Substitutions in a nanobody against a BON domain-containing protein

The target is a BON domain-containing protein from Actinomycetota, possibly a single domain of it.

Target sequence: MTDAPGPYREESLRQALATDPRVMEQELDVSIAGDRVVISGTVPTEDRRAAVTEVARERFPDLQVDNRTIVPTLPASGGEERVT

Starting nanobody, numbered sequentially along the chain: QVQLVESGGGVVQTGDSLMLSCTVSGHISSIFGMGWFRQTPRKQREFVAAIFVETGITIYGNSVKGRFTVSRDNAKNMVYLRMNSLKPEDTAVYFCAVEGPLRTSSGPPIFIEYWGQGTQVTVSS

The predicted pose of the binder on its target:
């Protein structure tokens, strides 16, 4: 009964996350149930992880955001962050 | 001010095809998504189809998937709905809608929706 609005809102947020310069991640999973959105997957930096929450709240201020994205830790000799 | 004008509605027979068009005019700084909704007197407004401007990705309501195609003209802020294999249950007023962020003088952008007046599609058995 409510499936049509849910799939549209999920894809709309996925599109916002894919195209917003602060995030630009196309492989994140978005699940909306009731007034809650769960976002999961991998982002390259803590700044981008924080931006995921910001974009979600700006796009859908009526949803409670549960940001479950992870910033992977890579064994790197230089300690440098990737820029994407 | 933004204005949406639908065209292409009418009366057709079961199995026919029909194409709706929507022209978006006025000053809109960015459009994020464009789409189609429909309304019958006895039901809530139903999502039909949408296209996201930046990526070109399309999504469809379950009742129209495989029969309807949404597309847009990038240069002209137009969105189309091609409806194939029409059924009496597709009878409705079809609304074009667009949404996108509106930049304000201060604060975060807000998303605004604009809606057309609707065009009647009637599918006879």
């Amino acid at each position: 009964m409510t499936d049509a609005p849910g799939p549209y809102r999920e894809e709309s947020l996925r599109q916002a996350l894919a195209t917003d310069p602060r995030v630009m991640e196309q492989e994140l999973d978005v699940s909306i149930a009731g007034d809650r959105v769960v976002i999961s997957g991998t982002v390259p930096t803590e700044d981008r992880r924080a931006a995921v929450t910001e974009v979600a709240r700006e796009r859908f201020p009526d949803l409670q955001v549960d940001n479950r994205t992870i910033v992977p830790t890579l064994p790197a000799s230089g300690g440098e962050e990737r820029v994407t | 001010q933004v204005q949406l004008v639908e065209s292409g509605g009418g009366v057709v027979q079961t199995g026919d095809s029909l194409m709706l068009s929507c022209t978006v005019s006025g000053h809109i700084s960015s459009i994020f998504g464009m789409g189609w909704f429909r309304q019958t007197p006895r039901k809530q407004r139903e999502f039909v189809a949408a296209i996201f401007v930046e990526t070109g990705i399309t999504i469809y309501g379950n009742s129209v998937k495989g029969r309807f195609t949404v597309s847009r003209d990038n240069a002209k802020n137009m969105v189309y709905l091609r409806m194939n294999s029409l059924k009496p249950e597709d009878t409705a007023v079809y609304f074009c809608a667009v949404e996108g962020p509106l930049r304000t003088s201060s604060g975060p952008p807000i998303f605004i929706e604009y809606w057309g007046q609707g065009t009647q599609v009637t599918v006879s058995s």

All structures and binding outcomes here are computed predictions, and none comes from an assay.

Step 1. The binder with F32Y and F52Y is predicted to bind far more weakly than the starting design. Originally, Phe32 in CDR1 lies against the target's helical Gln15 and Ala16, while Phe52 in CDR2 covers Tyr8, Glu11, Ser12 and Gln15. The variant has no reliable placement on the target. The added hydroxyls may be hard to fit or bury, though either could be responsible.

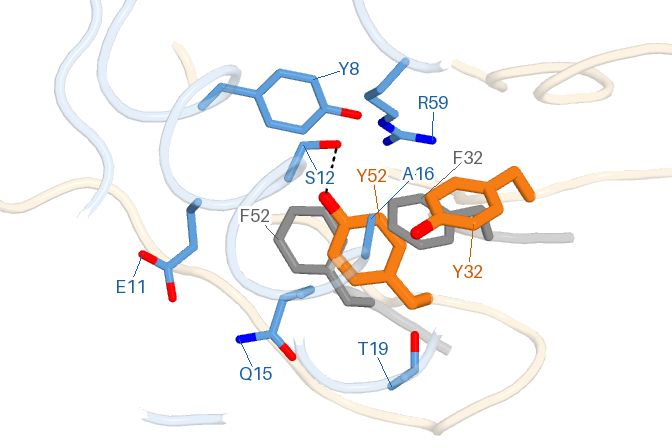
F32Y and F52Y near target Tyr8, Ser12, Gln15 and Ala16, with old side chains gray, new ones orange and target residues blue. The close-ups each come from a single predicted structure, whose polar contacts are dashed; the text goes by what most predictions agree on, which may be fewer bonds.

Step 2. The F32L, I59P and E99A changes seem to hurt predicted binding badly, leaving no convincing complex. Glu99 in CDR3 normally hydrogen-bonds to the target's Tyr8 and forms a salt bridge with its Arg59, and alanine can do neither. Leucine also replaces a flat ring, and proline may distort CDR2 where Ile59 grazes the target's Pro7 and Tyr8.

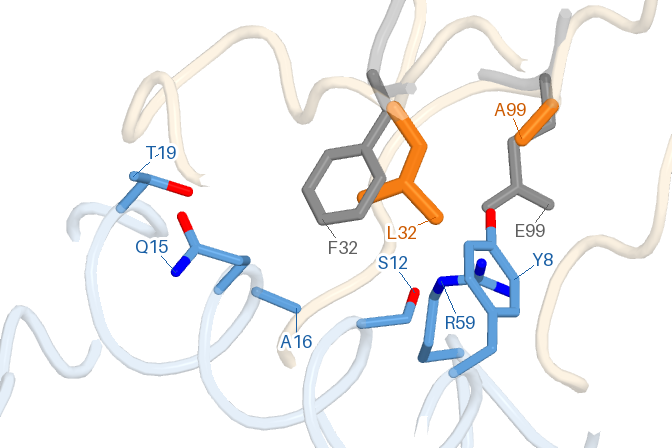
F32L and E99A overlaid on the earlier pose, near target Tyr8, Gln15, Ala16 and Arg59.

Step 3. A50V with T55F, both in CDR2, is expected to weaken binding. Val50 sits against the target's Tyr8 as Ala50 does, while Phe55 gives up threonine's faint contact with Gln15 and finds no lasting partner. The binder's Glu113 gains a hydrogen bond to the backbone of target Met1, but the extra hydrophobic bulk apparently buys little.

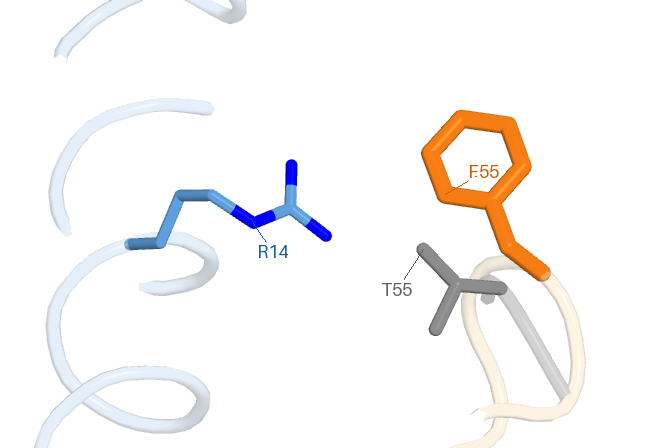
T55F near target Arg14, with the old binder overlaid on the new pose.

Step 4. Carrying T55N, E99G and F111R, the modelled complex appears far less stable than the starting one, and its arrangement is uncertain. Glycine removes the polar links from position 99. Phe111 in CDR3 normally rests on the target's Arg59, so an arginine there plausibly sets like charges together. The effect of Asn55 cannot be separated out.

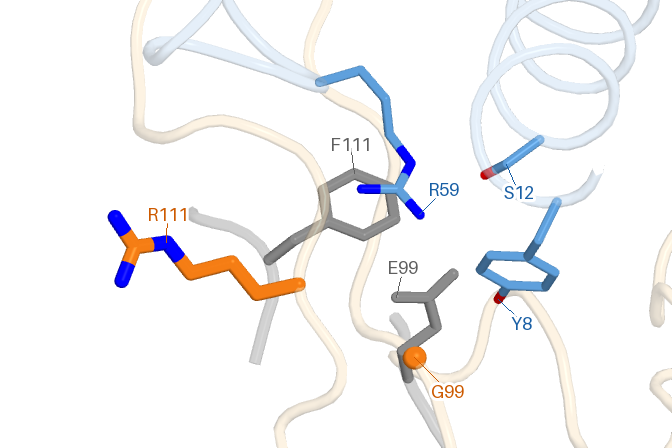
E99G and F111R overlaid on the earlier pose, near target Tyr8, Ser12 and Arg59.

Step 5. For F52M, T55Y and F111Y, the predicted change in binding is a large decrease, with no dependable docking. Flexible methionine may not reproduce Phe52's broad contact along the target helix. The tyrosines add bulk beside the target's Gln15 and a hydroxyl beside its Arg59, and either could contribute.

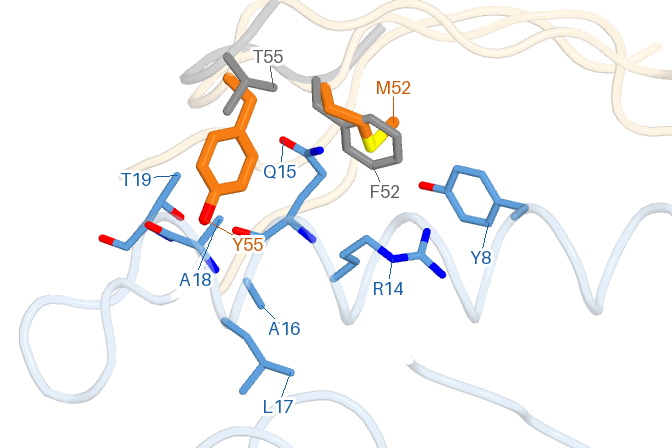
F52M and T55Y overlaid on the earlier pose, near target Tyr8, Arg14, Gln15 and Thr19.

Step 6. The binder with F52K and E54S falls far below the starting design in predicted binding and finds no settled position. Glu54 in CDR2 has no lasting target contact to lose, so suspicion falls on Lys52. Even with the target's Glu11 nearby, a charged chain seems a poor replacement for the ring.

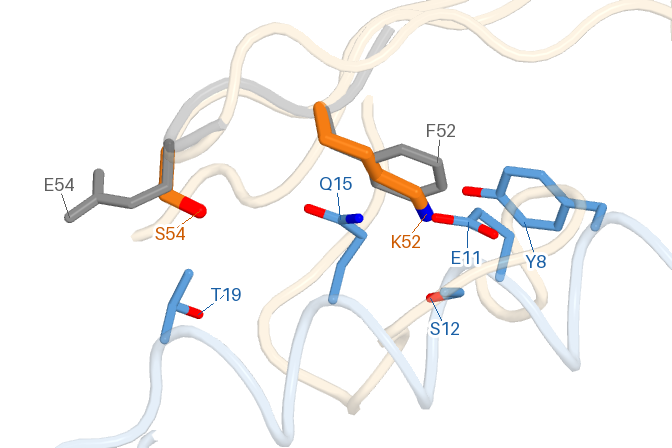
F52K and E54S overlaid on the earlier pose, near target Tyr8, Glu11, Gln15 and Thr19.

Step 7. The F32L, F52D and E99K changes seem very damaging to predicted binding, and no credible complex emerges. Both rings on the target helix are gone. Asp52 would also bring negative charge toward the target's Glu11, and Lys99 positive charge toward its Arg59, so repulsion may compound the lost packing.

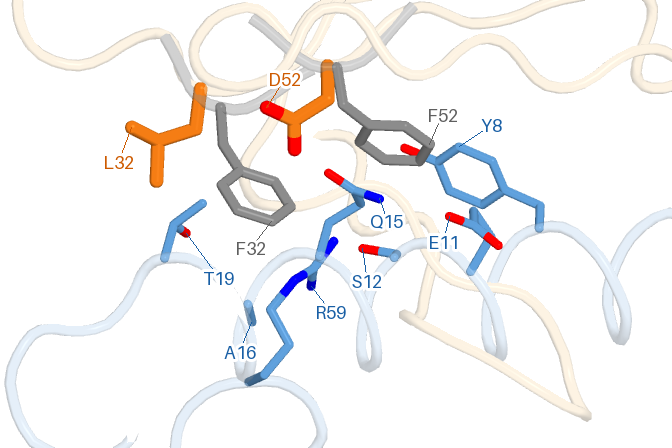
F52D and F32L overlaid on the earlier pose, near target Tyr8, Glu11, Gln15 and Ala16.

Step 8. Together, F32V, F52H and E99Y are expected to weaken binding greatly. The variant cannot be placed with confidence, so any explanation is tentative. Valine has less reach than Phe32, histidine is smaller and more polar than Phe52, and tyrosine puts a bulky, neutral ring where Glu99 engages the target's Tyr8 and Arg59.

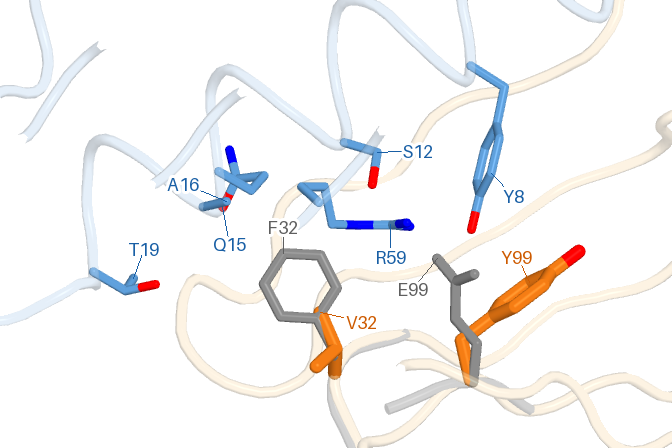
E99Y and F32V overlaid on the earlier pose, near target Tyr8, Gln15, Ala16 and Arg59.

Step 9. Carrying E99D and P108R, both in CDR3, the modelled complex appears more stable than the starting one. The shorter Asp99 keeps the hydrogen bond to the target's Tyr8 and the salt bridge to Arg59, and now also nestles against Met1 and Tyr8. Arg108 lies against the target's Glu58, which proline only brushes, and their opposite charges probably suit each other. Either substitution may account for the gain, and both carry forward into the best design so far.

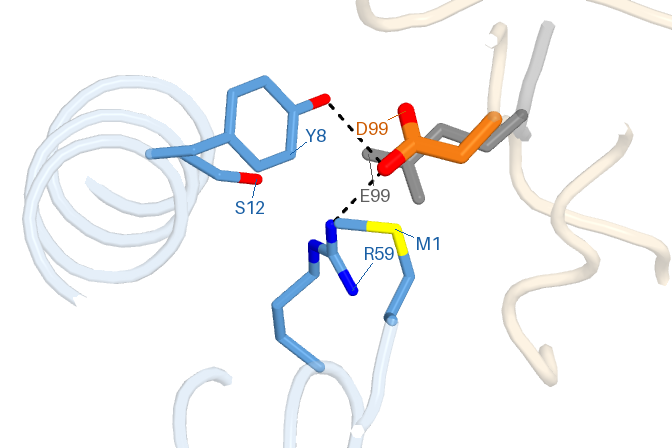
E99D near target Met1, Tyr8, Ser12 and Arg59.

Step 10. For I57N, L102G and R108P, predicted binding drops steeply from the best design so far. Restoring proline removes the contact with the target's Glu58, and Asp99 loses Met1, although Phe32 gains contact with the target's Arg59. Asn57 in CDR2 meets Gln15 as isoleucine does. Neither residue at 102 holds the target, but glycine may loosen CDR3. The result fits a useful role for Arg108 without isolating it.

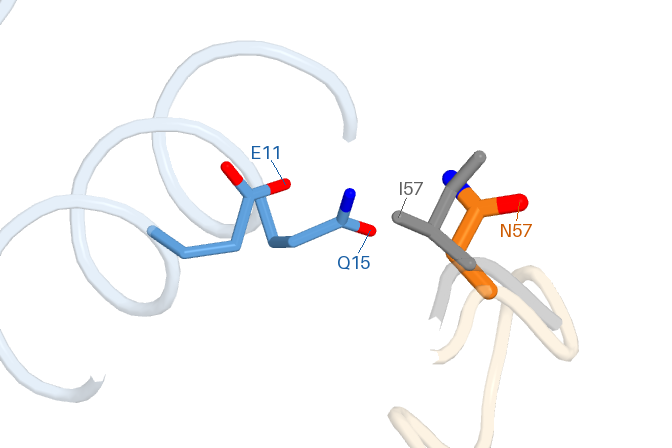
I57N near target Glu11 and Gln15.

Step 11. The binder with G33W, I59K and D99E is predicted to trail the best design so far by a wide margin, with no trustworthy pose. Gly33 in CDR1 just reaches the target's Tyr8, so tryptophan may crowd that ring. Lysine replaces an isoleucine now resting on Tyr8 and Glu11. Glutamate at 99 docks in the starting design and is less likely to explain the lost pose alone.

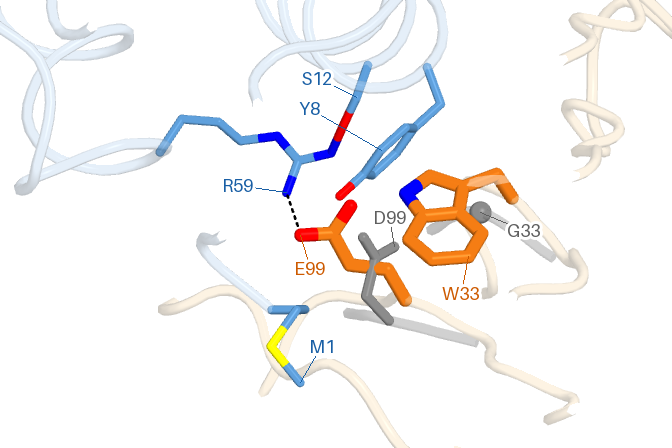
D99E and G33W near target Met1, Tyr8, Ser12 and Arg59.

Step 12. The A50V, T55K and D99E changes seem to hurt predicted binding severely. In the best design so far, Thr55 touches and hydrogen-bonds to the target's Gln15, whereas Lys55 makes no stable contact. Glu99 keeps the polar links to Tyr8 and Arg59 but loses aspartate's close fit against Met1 and Tyr8. Val50 still touches Tyr8, so the losses at 55 and 99 are the more visible explanation.

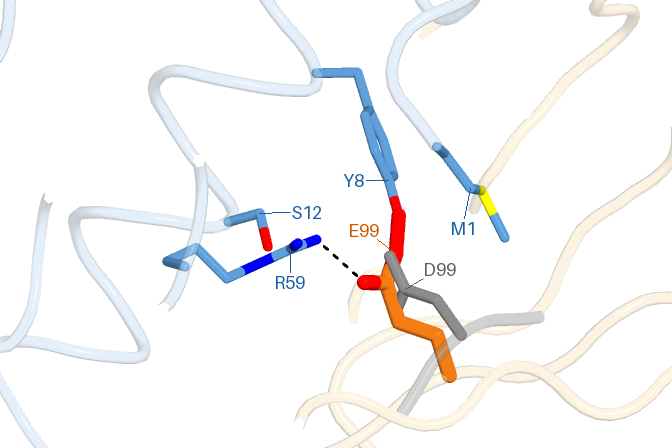
D99E near target Met1, Tyr8, Ser12 and Arg59.

Step 13. M34V with I57S is expected to weaken binding substantially. Ser57 exchanges isoleucine's packing on the target's Gln15 for glancing contacts with Glu11 and Gln15. Val34 in CDR1 only skims Tyr8, where methionine has no consistent contact. Packing seems to be lost with no hydrogen bond in return, though that hardly explains so large a drop.

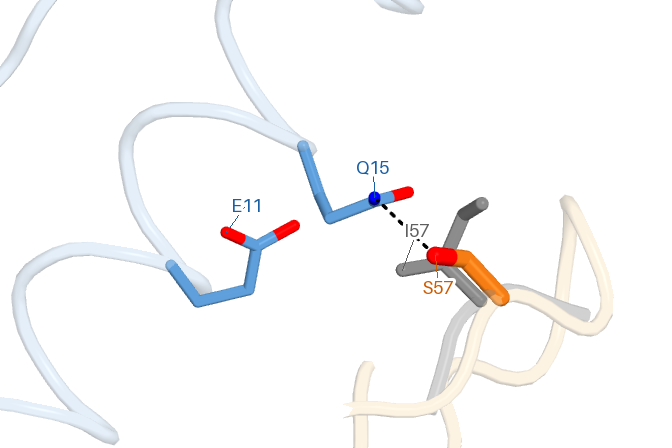
I57S near target Glu11 and Gln15.

Step 14. Carrying F52H, D99M and F111Q, the modelled complex appears much less stable than that of the best design so far and has no well-defined geometry. Methionine cannot replace Asp99's polar links to the target's Tyr8 and Arg59. More polar side chains also displace the phenylalanines on Tyr8 and Arg59, so both sites are probably undermined at once.

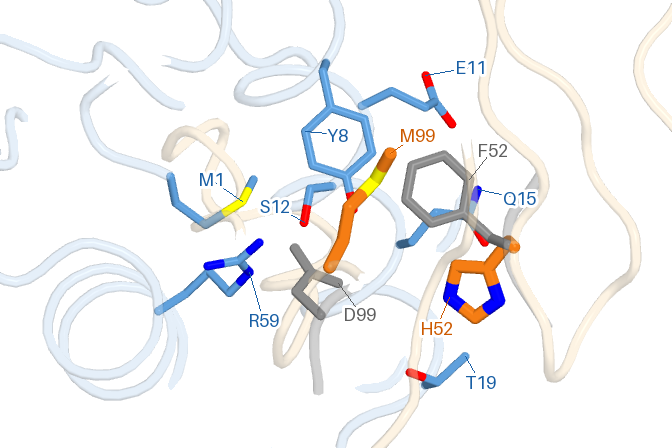
D99M and F52H overlaid on the earlier pose, near target Tyr8, Glu11, Gln15 and Arg59.

Step 15. For D99T, G100L and P101R, all in CDR3, the predicted change in binding is an increase. Thr99 keeps the hydrogen bond to the target's Tyr8 but gives up the salt bridge and the packing on Met1 and Tyr8. The binder's Glu113 now pairs with the target's Arg59, which suggests that the charge need not come from position 99. Arg101 adds a hydrogen bond to the target's Thr19, where proline has no lasting contact, while position 100 still makes none. Phe111 gains contact with the target's Glu58, and the binder's Ile59 leaves Tyr8. The substitutions share the credit and all carry forward.

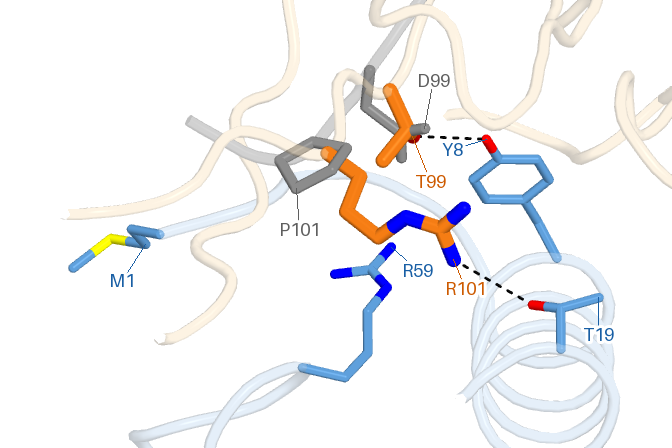
D99T and P101R near target Tyr8, Thr19 and Arg59.

Step 16. The binder with M34V, I57S and T58I is predicted to outbind the best design so far, and all three are kept. Ser57 now trades packing on the target's Gln15 for hydrogen bonds to Glu11 and Gln15. Position 34 grazes Tyr8 before and after, and the binder's position 58 stays without a steady partner. M34V and I57S fare badly in step 13, so Ile58, the altered CDR3 or both may position the serine better.

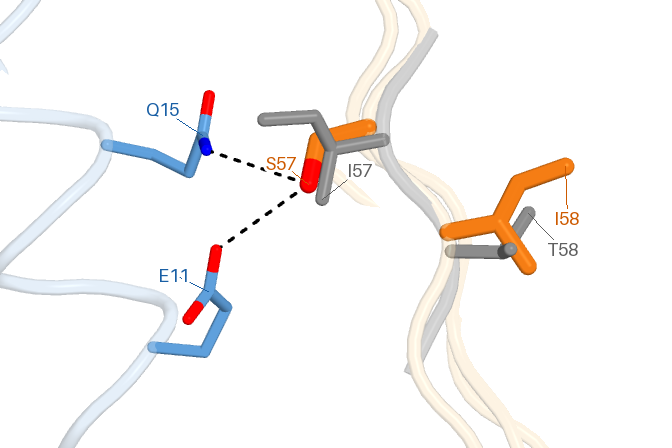
I57S and T58I near target Glu11 and Gln15.

The design from step 16 is the best overall, with a confidently modelled interface and far stronger predicted binding than the start.

Final sequence: QVQLVESGGGVVQTGDSLMLSCTVSGHISSIFGVGWFRQTPRKQREFVAAIFVETGSIIYGNSVKGRFTVSRDNAKNMVYLRMNSLKPEDTAVYFCAVTLRLRTSSGRPIFIEYWGQGTQVTVSS

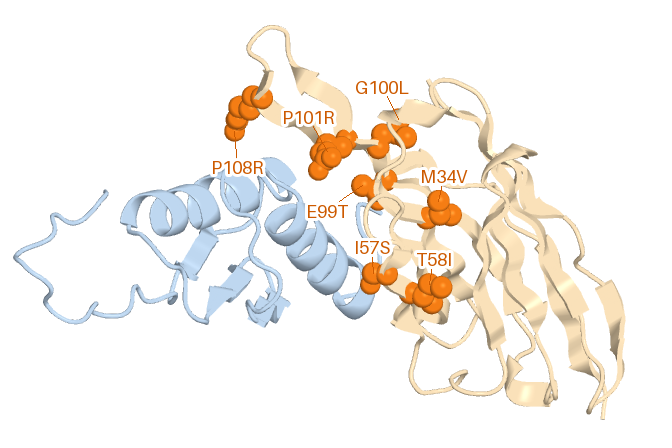
The final complex, with the target pale blue, the binder pale orange and side chains that differ from the start as orange spheres.

The predictions favor aromatic cover along the target helix from Tyr8 to Ala16, supplied by the binder's Phe32 and Phe52. Framework Phe37, Phe47 and Trp115 extend this cover toward the target's Ala4 and Pro5. Around Tyr8, they favor small residues at binder positions 33 and 50, and a compact hydrogen-bonding side chain such as threonine or aspartate at 99. Along the helix's polar side, Thr55 and Ser57 suit the target's Gln15 and Glu11, although the serine depends on its context, and Arg101 reaches Thr19.

At the target's Glu58 and Arg59, the predictions favor complementary charges beside a ring: Arg108 pairs with Glu58, Glu113 pairs with Arg59, and Phe111 lies against both.

The substitutions to avoid are replacements of Phe32, Phe52 or Phe111, even by tyrosine, added bulk at 33, 50 or 55, and nonpolar, aromatic or positive residues at 99. Each appears only alongside other changes, so these are cautions drawn from combinations that are predicted to bind more weakly.